# Shaping a nanobody against Csm2

The target is the CRISPR type III-A associated protein Csm2 from Thermotogota.

Target sequence: MNLSSMDFEDIEKRAQDIVEKLSGGKGDGQGYSSFVRNLYDIVRKINYTGNASIVKAKILLLYHISRKMDKKGKEEKKTLEELRKVLIGACNEMIEAGDEKKEEIFNKLKIFLQALIAGMKYKEVMNTMSRGR

Starting nanobody, numbered sequentially along the chain: QVQLQESGGGLVQAGGSLRLSCAASGSTSNIIYTGWYRQAPGKEREFVAAIIVGSTKHYADSVKGRFTISRDNAKNTVYLQMNSLKPEDTAVYYCAVFTIDDTDKDYWGQGTQVTVSS

Modelled complex:
Amino acid sequence: MNLSSMDFEDIEKRAQDIVEKLSGGKGDGQGYSSFVRNLYDIVRKINYTGNASIVKAKILLLYHISRKMDKKGKEEKKTLEELRKVLIGACNEMIEAGDEKKEEIFNKLKIFLQALIAGMKYKEVMNTMSRGR
Amino acid sequence: QVQLQESGGGLVQAGGSLRLSCAASGSTSNIIYTGWYRQAPGKEREFVAAIIVGSTKHYADSVKGRFTISRDNAKNTVYLQMNSLKPEDTAVYYCAVFTIDDTDKDYWGQGTQVTVSS
Repeated sequence: MNLSSMDFEDIEKRAQDIVEKLSGGKGDGQGYSSFVRNLYDIVRKINYTGNASIVKAKILLLYHISRKMDKKGKEEKKTLEELRKVLIGACNEMIEAGDEKKEEIFNKLKIFLQALIAGMKYKEVMNTMSRGR
Repeated sequence: QVQLQESGGGLVQAGGSLRLSCAASGSTSNIIYTGWYRQAPGKEREFVAAIIVGSTKHYADSVKGRFTISRDNAKNTVYLQMNSLKPEDTAVYYCAVFTIDDTDKDYWGQGTQVTVSS
């Protein structure tokens, strides 16, 4: 389901599902924290009123996701492909949309990445507070 | 650049209720995680509840079904509704946030005392 058709609650739930899959449920999202922050930095700099800016961001997102997938196992690659589909899908929708819809999709894309980052922080907190580690 | 102020603590009998507030000021639009923690004398600080971005909520097993976290975005305030309080809930309660622009730095309040008498 594309971000444009999701409400913010569903977007946050989708992000948390990806966090769970990338952290393996072990409470260690640190290998992905700087990765998701880099993706957010690319997106927050988009001038969504200009398709050239969106296309540039799309290329950068593809590059960083592809590099992260290198030498990863089957399940991590599958999850990173899910992430790629969400991010690139949102960019493609923005390119095709009118200005008002571009802004809506852009805001949803930012919330999705913020939720990924916040979810990684939650996993870090739970790992730090674990006993018997 | 975020300041936090907890309020709503106090003395309550077992079975009673309290609502804690965590009011944020400063660069609050960048907050993406708000958590409640507690520390009893002689014990390590422990996680109680968190709200992520605005809607996703997490709870410690010991408080599920009794505590509810919520957010009022207009007031930049996160609440912890504590029901069916037990003496073992006695602690100093802290709120903490982190922001999108510096996820390595947590901002903490000064804490509010909750005392549950039997």

All structures and binding effects described here, however plausible, are computed rather than measured.

## The CDR2 and CDR3 contacts

Variant 1. How do Ser55Lys, Phe98Leu and Asp104Asn rate as a change to the binder?

Prediction: Very harmful, most likely, so the starting design remains the baseline. Originally, Ser55 hydrogen-bonds to target Glu12, Phe98 rests against target Ile117 and Lys121, and Asp104 has no lasting partner. The variant cannot be placed reliably on the target, so its contacts offer no explanation.

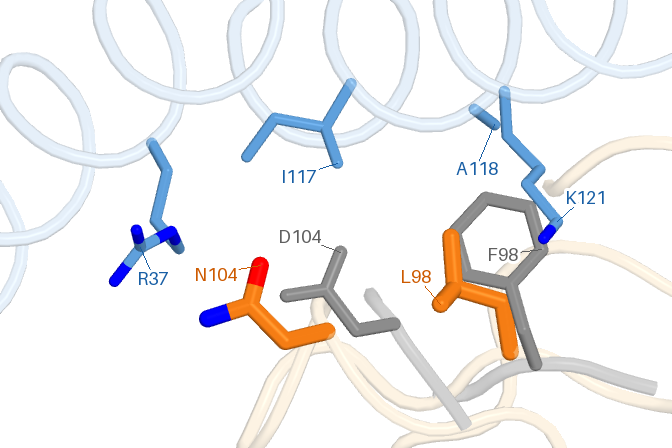
Phe98Leu and Asp104Asn near target Arg37, Ile117 and Lys121, with old side chains gray, new ones orange and target residues blue. Here and below, any dashes link polar atoms that lie close in one sampled model; the text follows the consensus of the predictions, so the two can differ.

Variant 2. Would Val53Ile with Thr103Tyr be a gain or a loss for binding?

Prediction: A large gain, and this becomes the baseline. Ile53 keeps valine's contacts with target Gln114 and Ala115, while Tyr103 still touches target Arg37 and also reaches Ile117. Both larger side chains may bury more nonpolar surface, though neither can be credited alone.

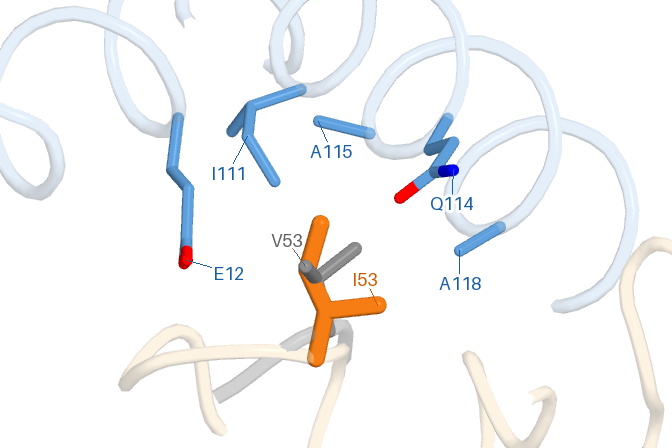
Val53Ile beside target Gln114 and Ala115.

Variant 3. Is complex formation favoured or disfavoured by His58Tyr with Phe98Thr?

Prediction: Neither, and the baseline stays. Tyr58 remains against target Tyr122 and adds a hydrogen bond to Gln16. Thr98 gives up target Ile117 but hydrogen-bonds to Lys121. Elsewhere, binder Tyr103 gains hydrogen bonds, while binder Ile32 and Ile100 lose target Gln114. New polar contacts may simply offset lost packing.

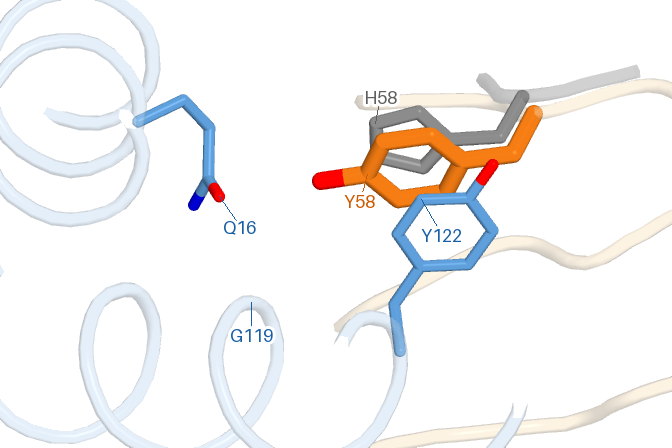
His58Tyr beside target Gln16, Gly119 and Tyr122.

Variant 4. What would you expect from Ile32Leu, Ile52Leu and Phe98Met together?

Prediction: Roughly unchanged binding, so none is kept. Leu32 holds target Gln114 and Ile117 but loses Ala118. Leu52 still meets target Ala118, and Met98 preserves the contacts with target Ile117 and Lys121. These hydrophobic exchanges seem tolerated, despite some lost packing at binder Ile53 and Ile100.

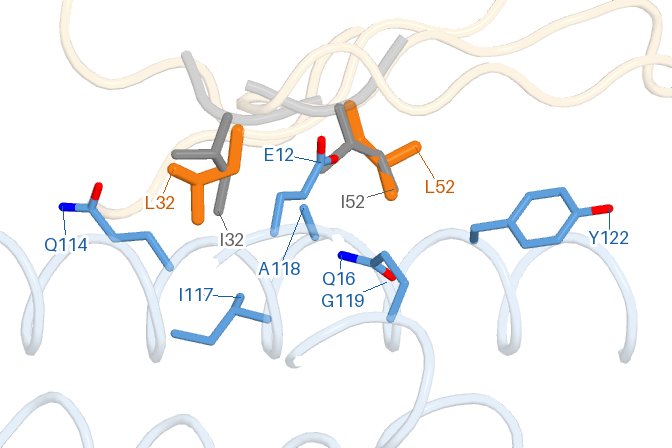
Ile52Leu and Ile32Leu around target Gln114, Ile117 and Ala118.

## The CDR2 turn beside target Glu12

Variant 5. Is it fair to say that Ile53Gly with His58Phe outperforms the baseline?

Prediction: No, it falls far short. Lacking a side chain, Gly53 loses target Gln114 and Ala115 and only grazes Glu12. Binder Thr56 also loses its backbone hydrogen bond to that glutamate. Since Phe58 keeps target Tyr122, an emptier, more flexible turn is a plausible cause, though the mutations are not separated.

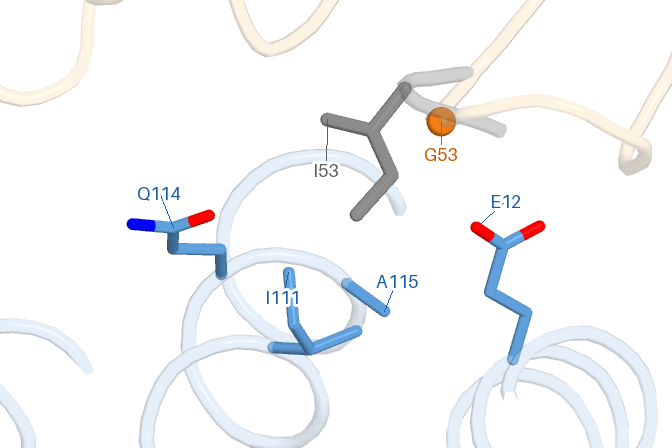
Ile53Gly near target Glu12, Gln114 and Ala115.

Variant 6. Is Gly54Arg with Ser55Arg predicted to improve on the baseline?

Prediction: No, it is a step backward. Where Gly54 only brushes target Glu12, Arg54 makes a backbone hydrogen bond to it and leans on target Phe8. Arg55 keeps its own backbone bond and adds a salt bridge to target Glu9. These added contacts do not explain the loss; confining two long, like-charged neighbours may be costly.

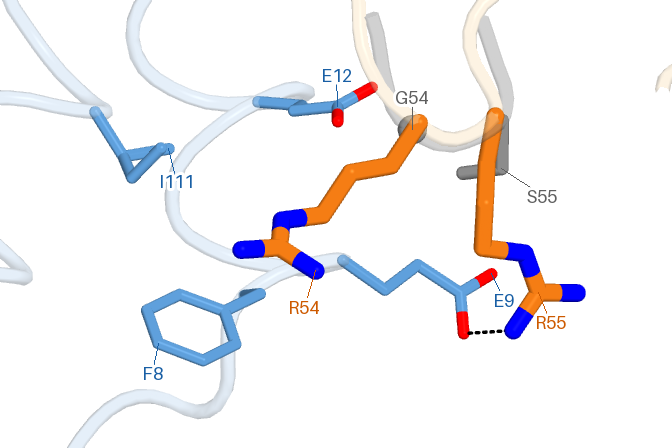
Ser55Arg and Gly54Arg beside target Phe8, Glu9 and Glu12.

Variant 7. How would you rate Ile53Val, Gly54Arg and Tyr103Thr together?

Prediction: Harmful, most likely. Val53 retains target Gln114 and Ala115 and adds Ile111, and Arg54 again reaches target Phe8 and Glu12. Thr103, however, only skims target Arg37 and Ile117, where tyrosine sits firmly. Two of these mutations undo variant 2, which may account for the decline.

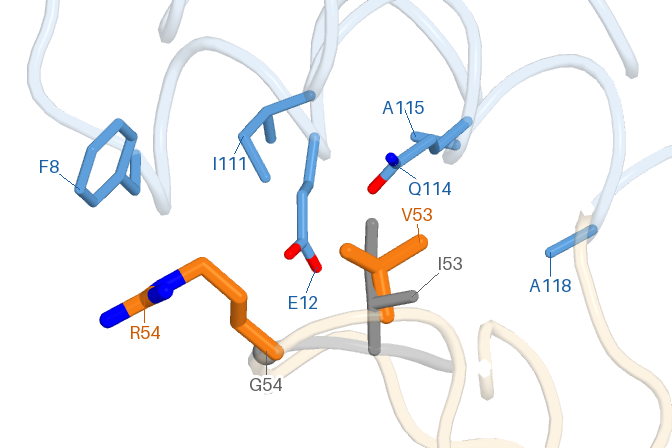
Ile53Val and Gly54Arg near target Phe8, Glu12, Ile111 and Gln114.

## Along the target helix bearing Ala118 and Tyr122

Variant 8. Would Tyr33Trp, His58Phe and Tyr103Ser bring a gain or a loss?

Prediction: A large loss. In CDR1, Trp33 keeps target Lys121 and Tyr122 and adds Val125, while Phe58 stays on target Tyr122. Ser103 lets go of target Arg37 and Ile117, and binder Phe98 loses Ile117 too. Uncovering this hydrophobic residue may outweigh a new salt bridge from binder Asp104 to target Arg37.

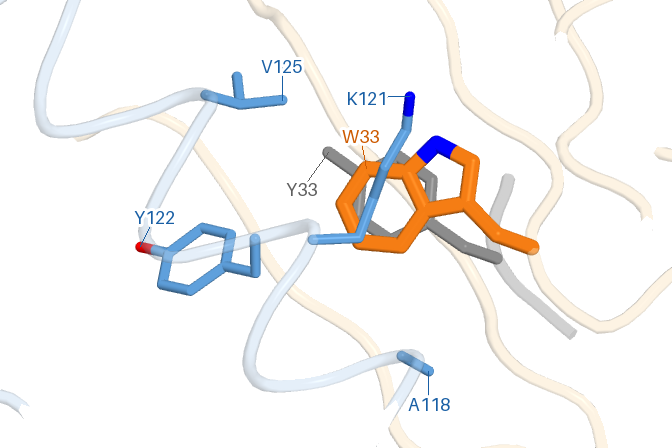
Tyr33Trp beside target Lys121, Tyr122 and Val125.

Variant 9. What would you expect if the binder carried Ile52Tyr and His58Met?

Prediction: Much weaker binding, likely. In the baseline, Ile52 sits on target Ala118 and His58 on target Tyr122. No dependable bound arrangement emerges for the variant. A rigid ring may be too bulky at position 52, but there are no new contacts to confirm this.

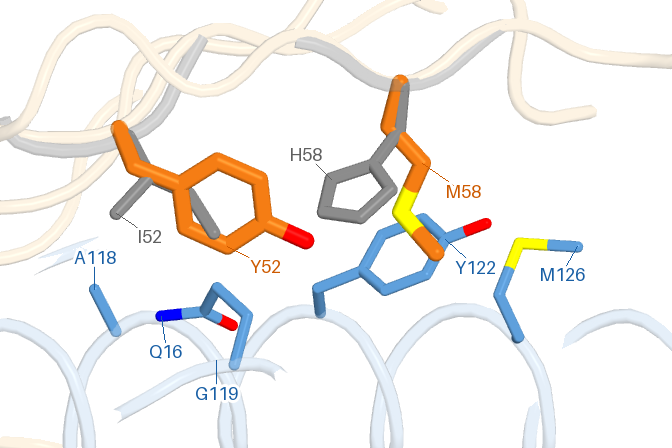
Ile52Tyr and His58Met laid onto the earlier design's pose, near target Gln16, Ala118 and Tyr122.

Variant 10. Does the combination of Ile53Leu, His58Tyr and Tyr103Val outperform the baseline?

Prediction: No, it underperforms by a wide margin. Leu53 adds contact with target Glu12, and Tyr58 adds a hydrogen bond to target Gln16. Val103 keeps target Arg37 and gains a backbone hydrogen bond to Lys121. However, both it and binder Phe98 lose target Ile117, as in variant 8, which may contribute to the drop.

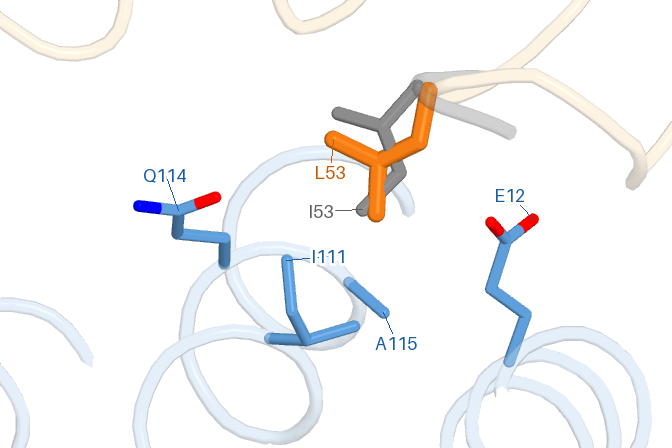
Ile53Leu near target Glu12, Gln114 and Ala115.

Variant 11. Would Ile52Met with Ser55Lys be an improvement on the baseline?

Prediction: No, roughly equal, and the baseline stays. Flexible Met52 spreads beyond target Ala118 to Gln16, Gly119 and Tyr122, without evident benefit. Lys55 preserves the hydrogen bond to target Glu12, presumably because a backbone bond does not require serine's side chain.

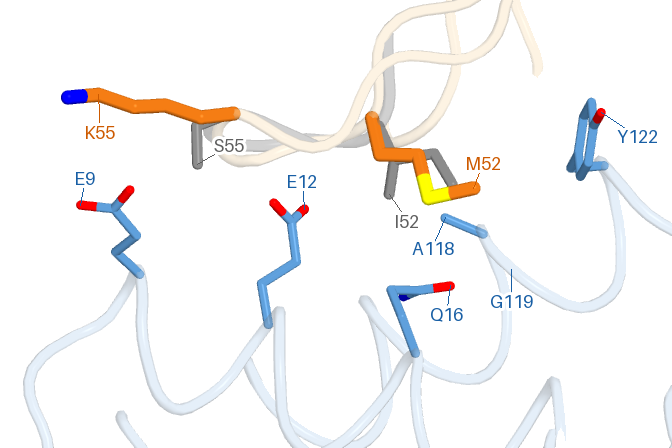
Ile52Met and Ser55Lys near target Glu12, Gln16, Ala118 and Tyr122.

Variant 12. Are Ile52Leu and His58Tyr together predicted to improve binding?

Prediction: Yes, and this becomes the baseline. Leu52 keeps target Ala118 and adds Gln16, while Tyr58 takes over the contact with target Tyr122. Binder Ile53 gains a backbone hydrogen bond to target Glu12, suggesting a better-seated CDR2, although binder Phe98 loses target Ile117. Each mutation appears earlier in a neutral variant, so its companions seem to matter.

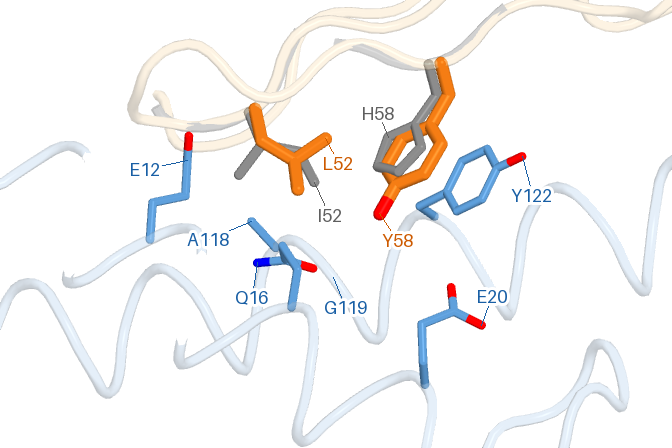
Ile52Leu and His58Tyr near target Glu12, Gln16, Ala118 and Tyr122.

## The patches at target Phe8 and Arg37

Variant 13. How do Gly54Val, Phe98Thr and Tyr103Val rate as a set?

Prediction: Beneficial, most likely, and all three join the baseline. Val54 keeps the backbone bond to target Glu12 and adds packing against Phe8, Glu9 and Glu12, plausibly filling space that glycine leaves empty. Thr98 stays on target Lys121. Val103 holds both target Arg37 and Ile117, unlike in variant 10, and binder Asp104 gains a salt bridge to that arginine. The credit cannot be divided.

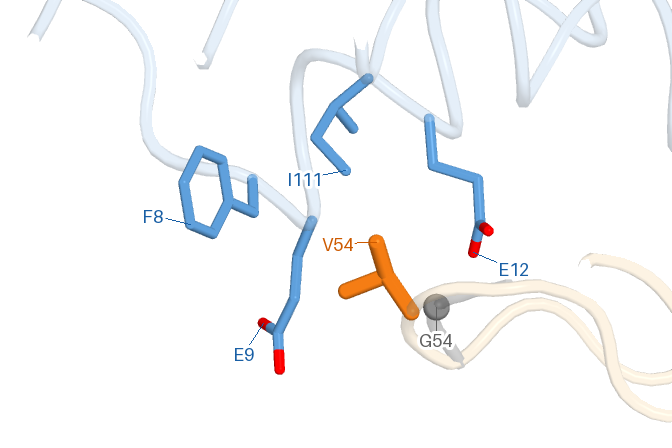
Gly54Val beside target Phe8, Glu9 and Glu12.

Variant 14. Would binding gain or lose from Tyr33Met, Val54Arg and Thr56Tyr?

Prediction: It would lose. Met33 retains target Lys121 and Tyr122, and Arg54 adds a salt bridge to target Glu9. Tyr56 reaches target Lys13 and Gln16 but gives up threonine's side-chain hydrogen bond to Glu12, a possible cost. Once again, arginine at binder position 54 adds contact within a poorer variant.

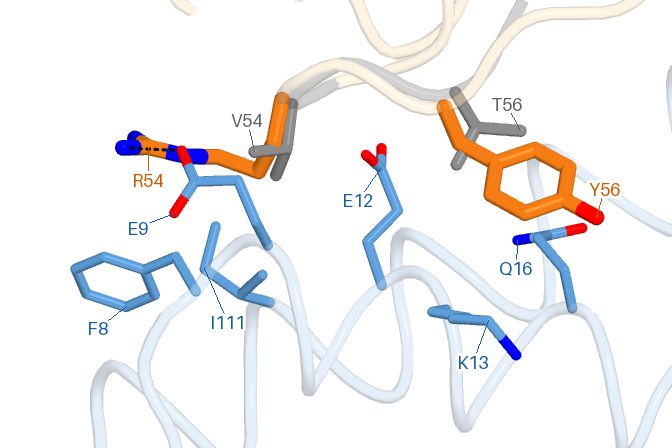
Val54Arg and Thr56Tyr near target Glu9, Glu12, Lys13 and Gln16.

Variant 15. Do Tyr58Leu, Val103Leu and Asp104Leu favour or disfavour complex formation?

Prediction: They disfavour it. Leu58 still touches target Tyr122, though without an aromatic ring. Leu103 slips off target Arg37 and Ile117, and Leu104 takes its place there but cannot form aspartate's salt bridge. CDR3 thus seems to surrender a charge pair merely to relocate its packing.

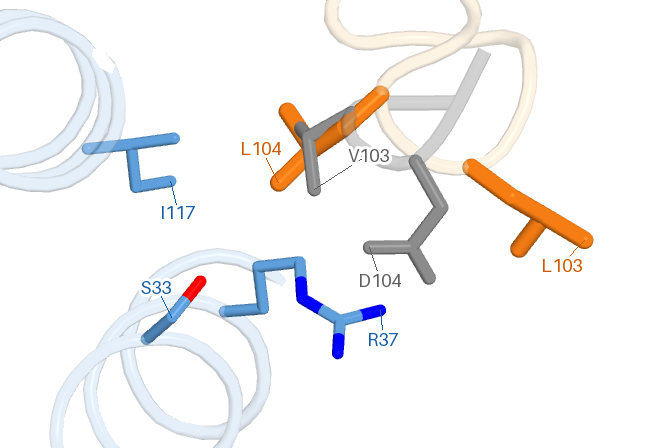
Asp104Leu and Val103Leu near target Ser33, Arg37 and Ile117, with the old binder laid onto the new pose.

Variant 16. What should you expect from Ser55Leu with Tyr58Asp?

Prediction: Far weaker binding, probably. Leu55 keeps serine's contacts with target Glu9 and Glu12. Asp58 still touches target Tyr122 and adds a hydrogen bond to it, but partly burying a charge where a ring sat may cost more than that bond returns. Binder Ile32 also loses target Gln114, and binder Val103 loses target Ile117.

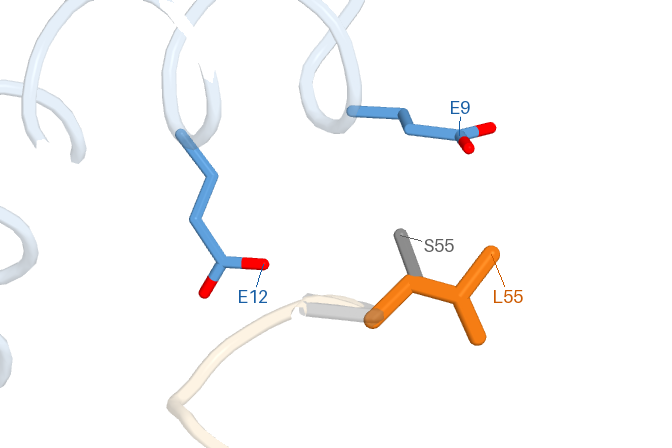
Ser55Leu beside target Glu9 and Glu12.

## The whole interface

The best design is variant 13, predicted to bind far better than the start. It carries Ile52Leu, Val53Ile, Gly54Val, His58Tyr, Phe98Thr and Thr103Val.

Final sequence: QVQLQESGGGLVQAGGSLRLSCAASGSTSNIIYTGWYRQAPGKEREFVAAILIVSTKYYADSVKGRFTISRDNAKNTVYLQMNSLKPEDTAVYYCAVTTIDDVDKDYWGQGTQVTVSS

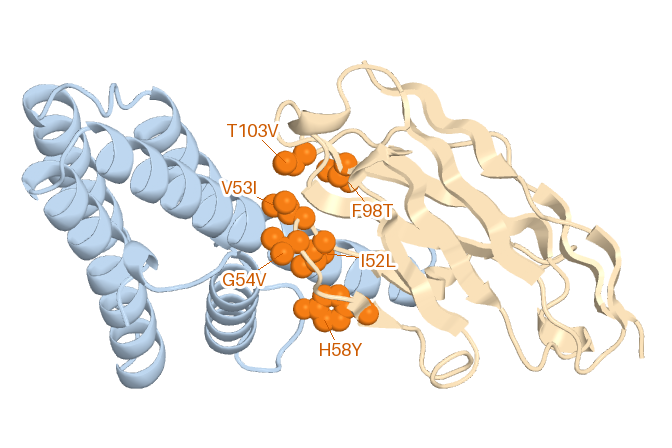
The final complex, with the target pale blue, the binder pale orange and side chains that differ from the start as orange spheres.

The predictions favour a binder that covers the target helix from Gln114 to Met129 with hydrophobic and aromatic side chains. Binder Ile32, Leu52, Ile53 and Ile100 cover the stretch around target Gln114, Ile117 and Ala118. Binder Tyr33, Phe47 and Tyr58 gather around target Tyr122, and binder Tyr37 extends the surface to target Val125 and Met129.

In CDR2, they favour aliphatic residues at 52 and 53, a compact valine at 54, threonine at 56 and tyrosine at 58, with the loop's backbone and the Thr56 hydroxyl holding target Glu12. In CDR3, they favour tyrosine or valine at 103, provided it reaches both target Arg37 and Ile117, and aspartates at 104 and 106 paired with target Arg37 and Lys121. Binder positions 55 and 98 appear more tolerant.

Because every variant combines mutations, the cautions are inferences. The predictions argue against tyrosine at 52, glycine at 53, arginine at 54, aspartate at 58, and changes that pull position 103 away from target Ile117.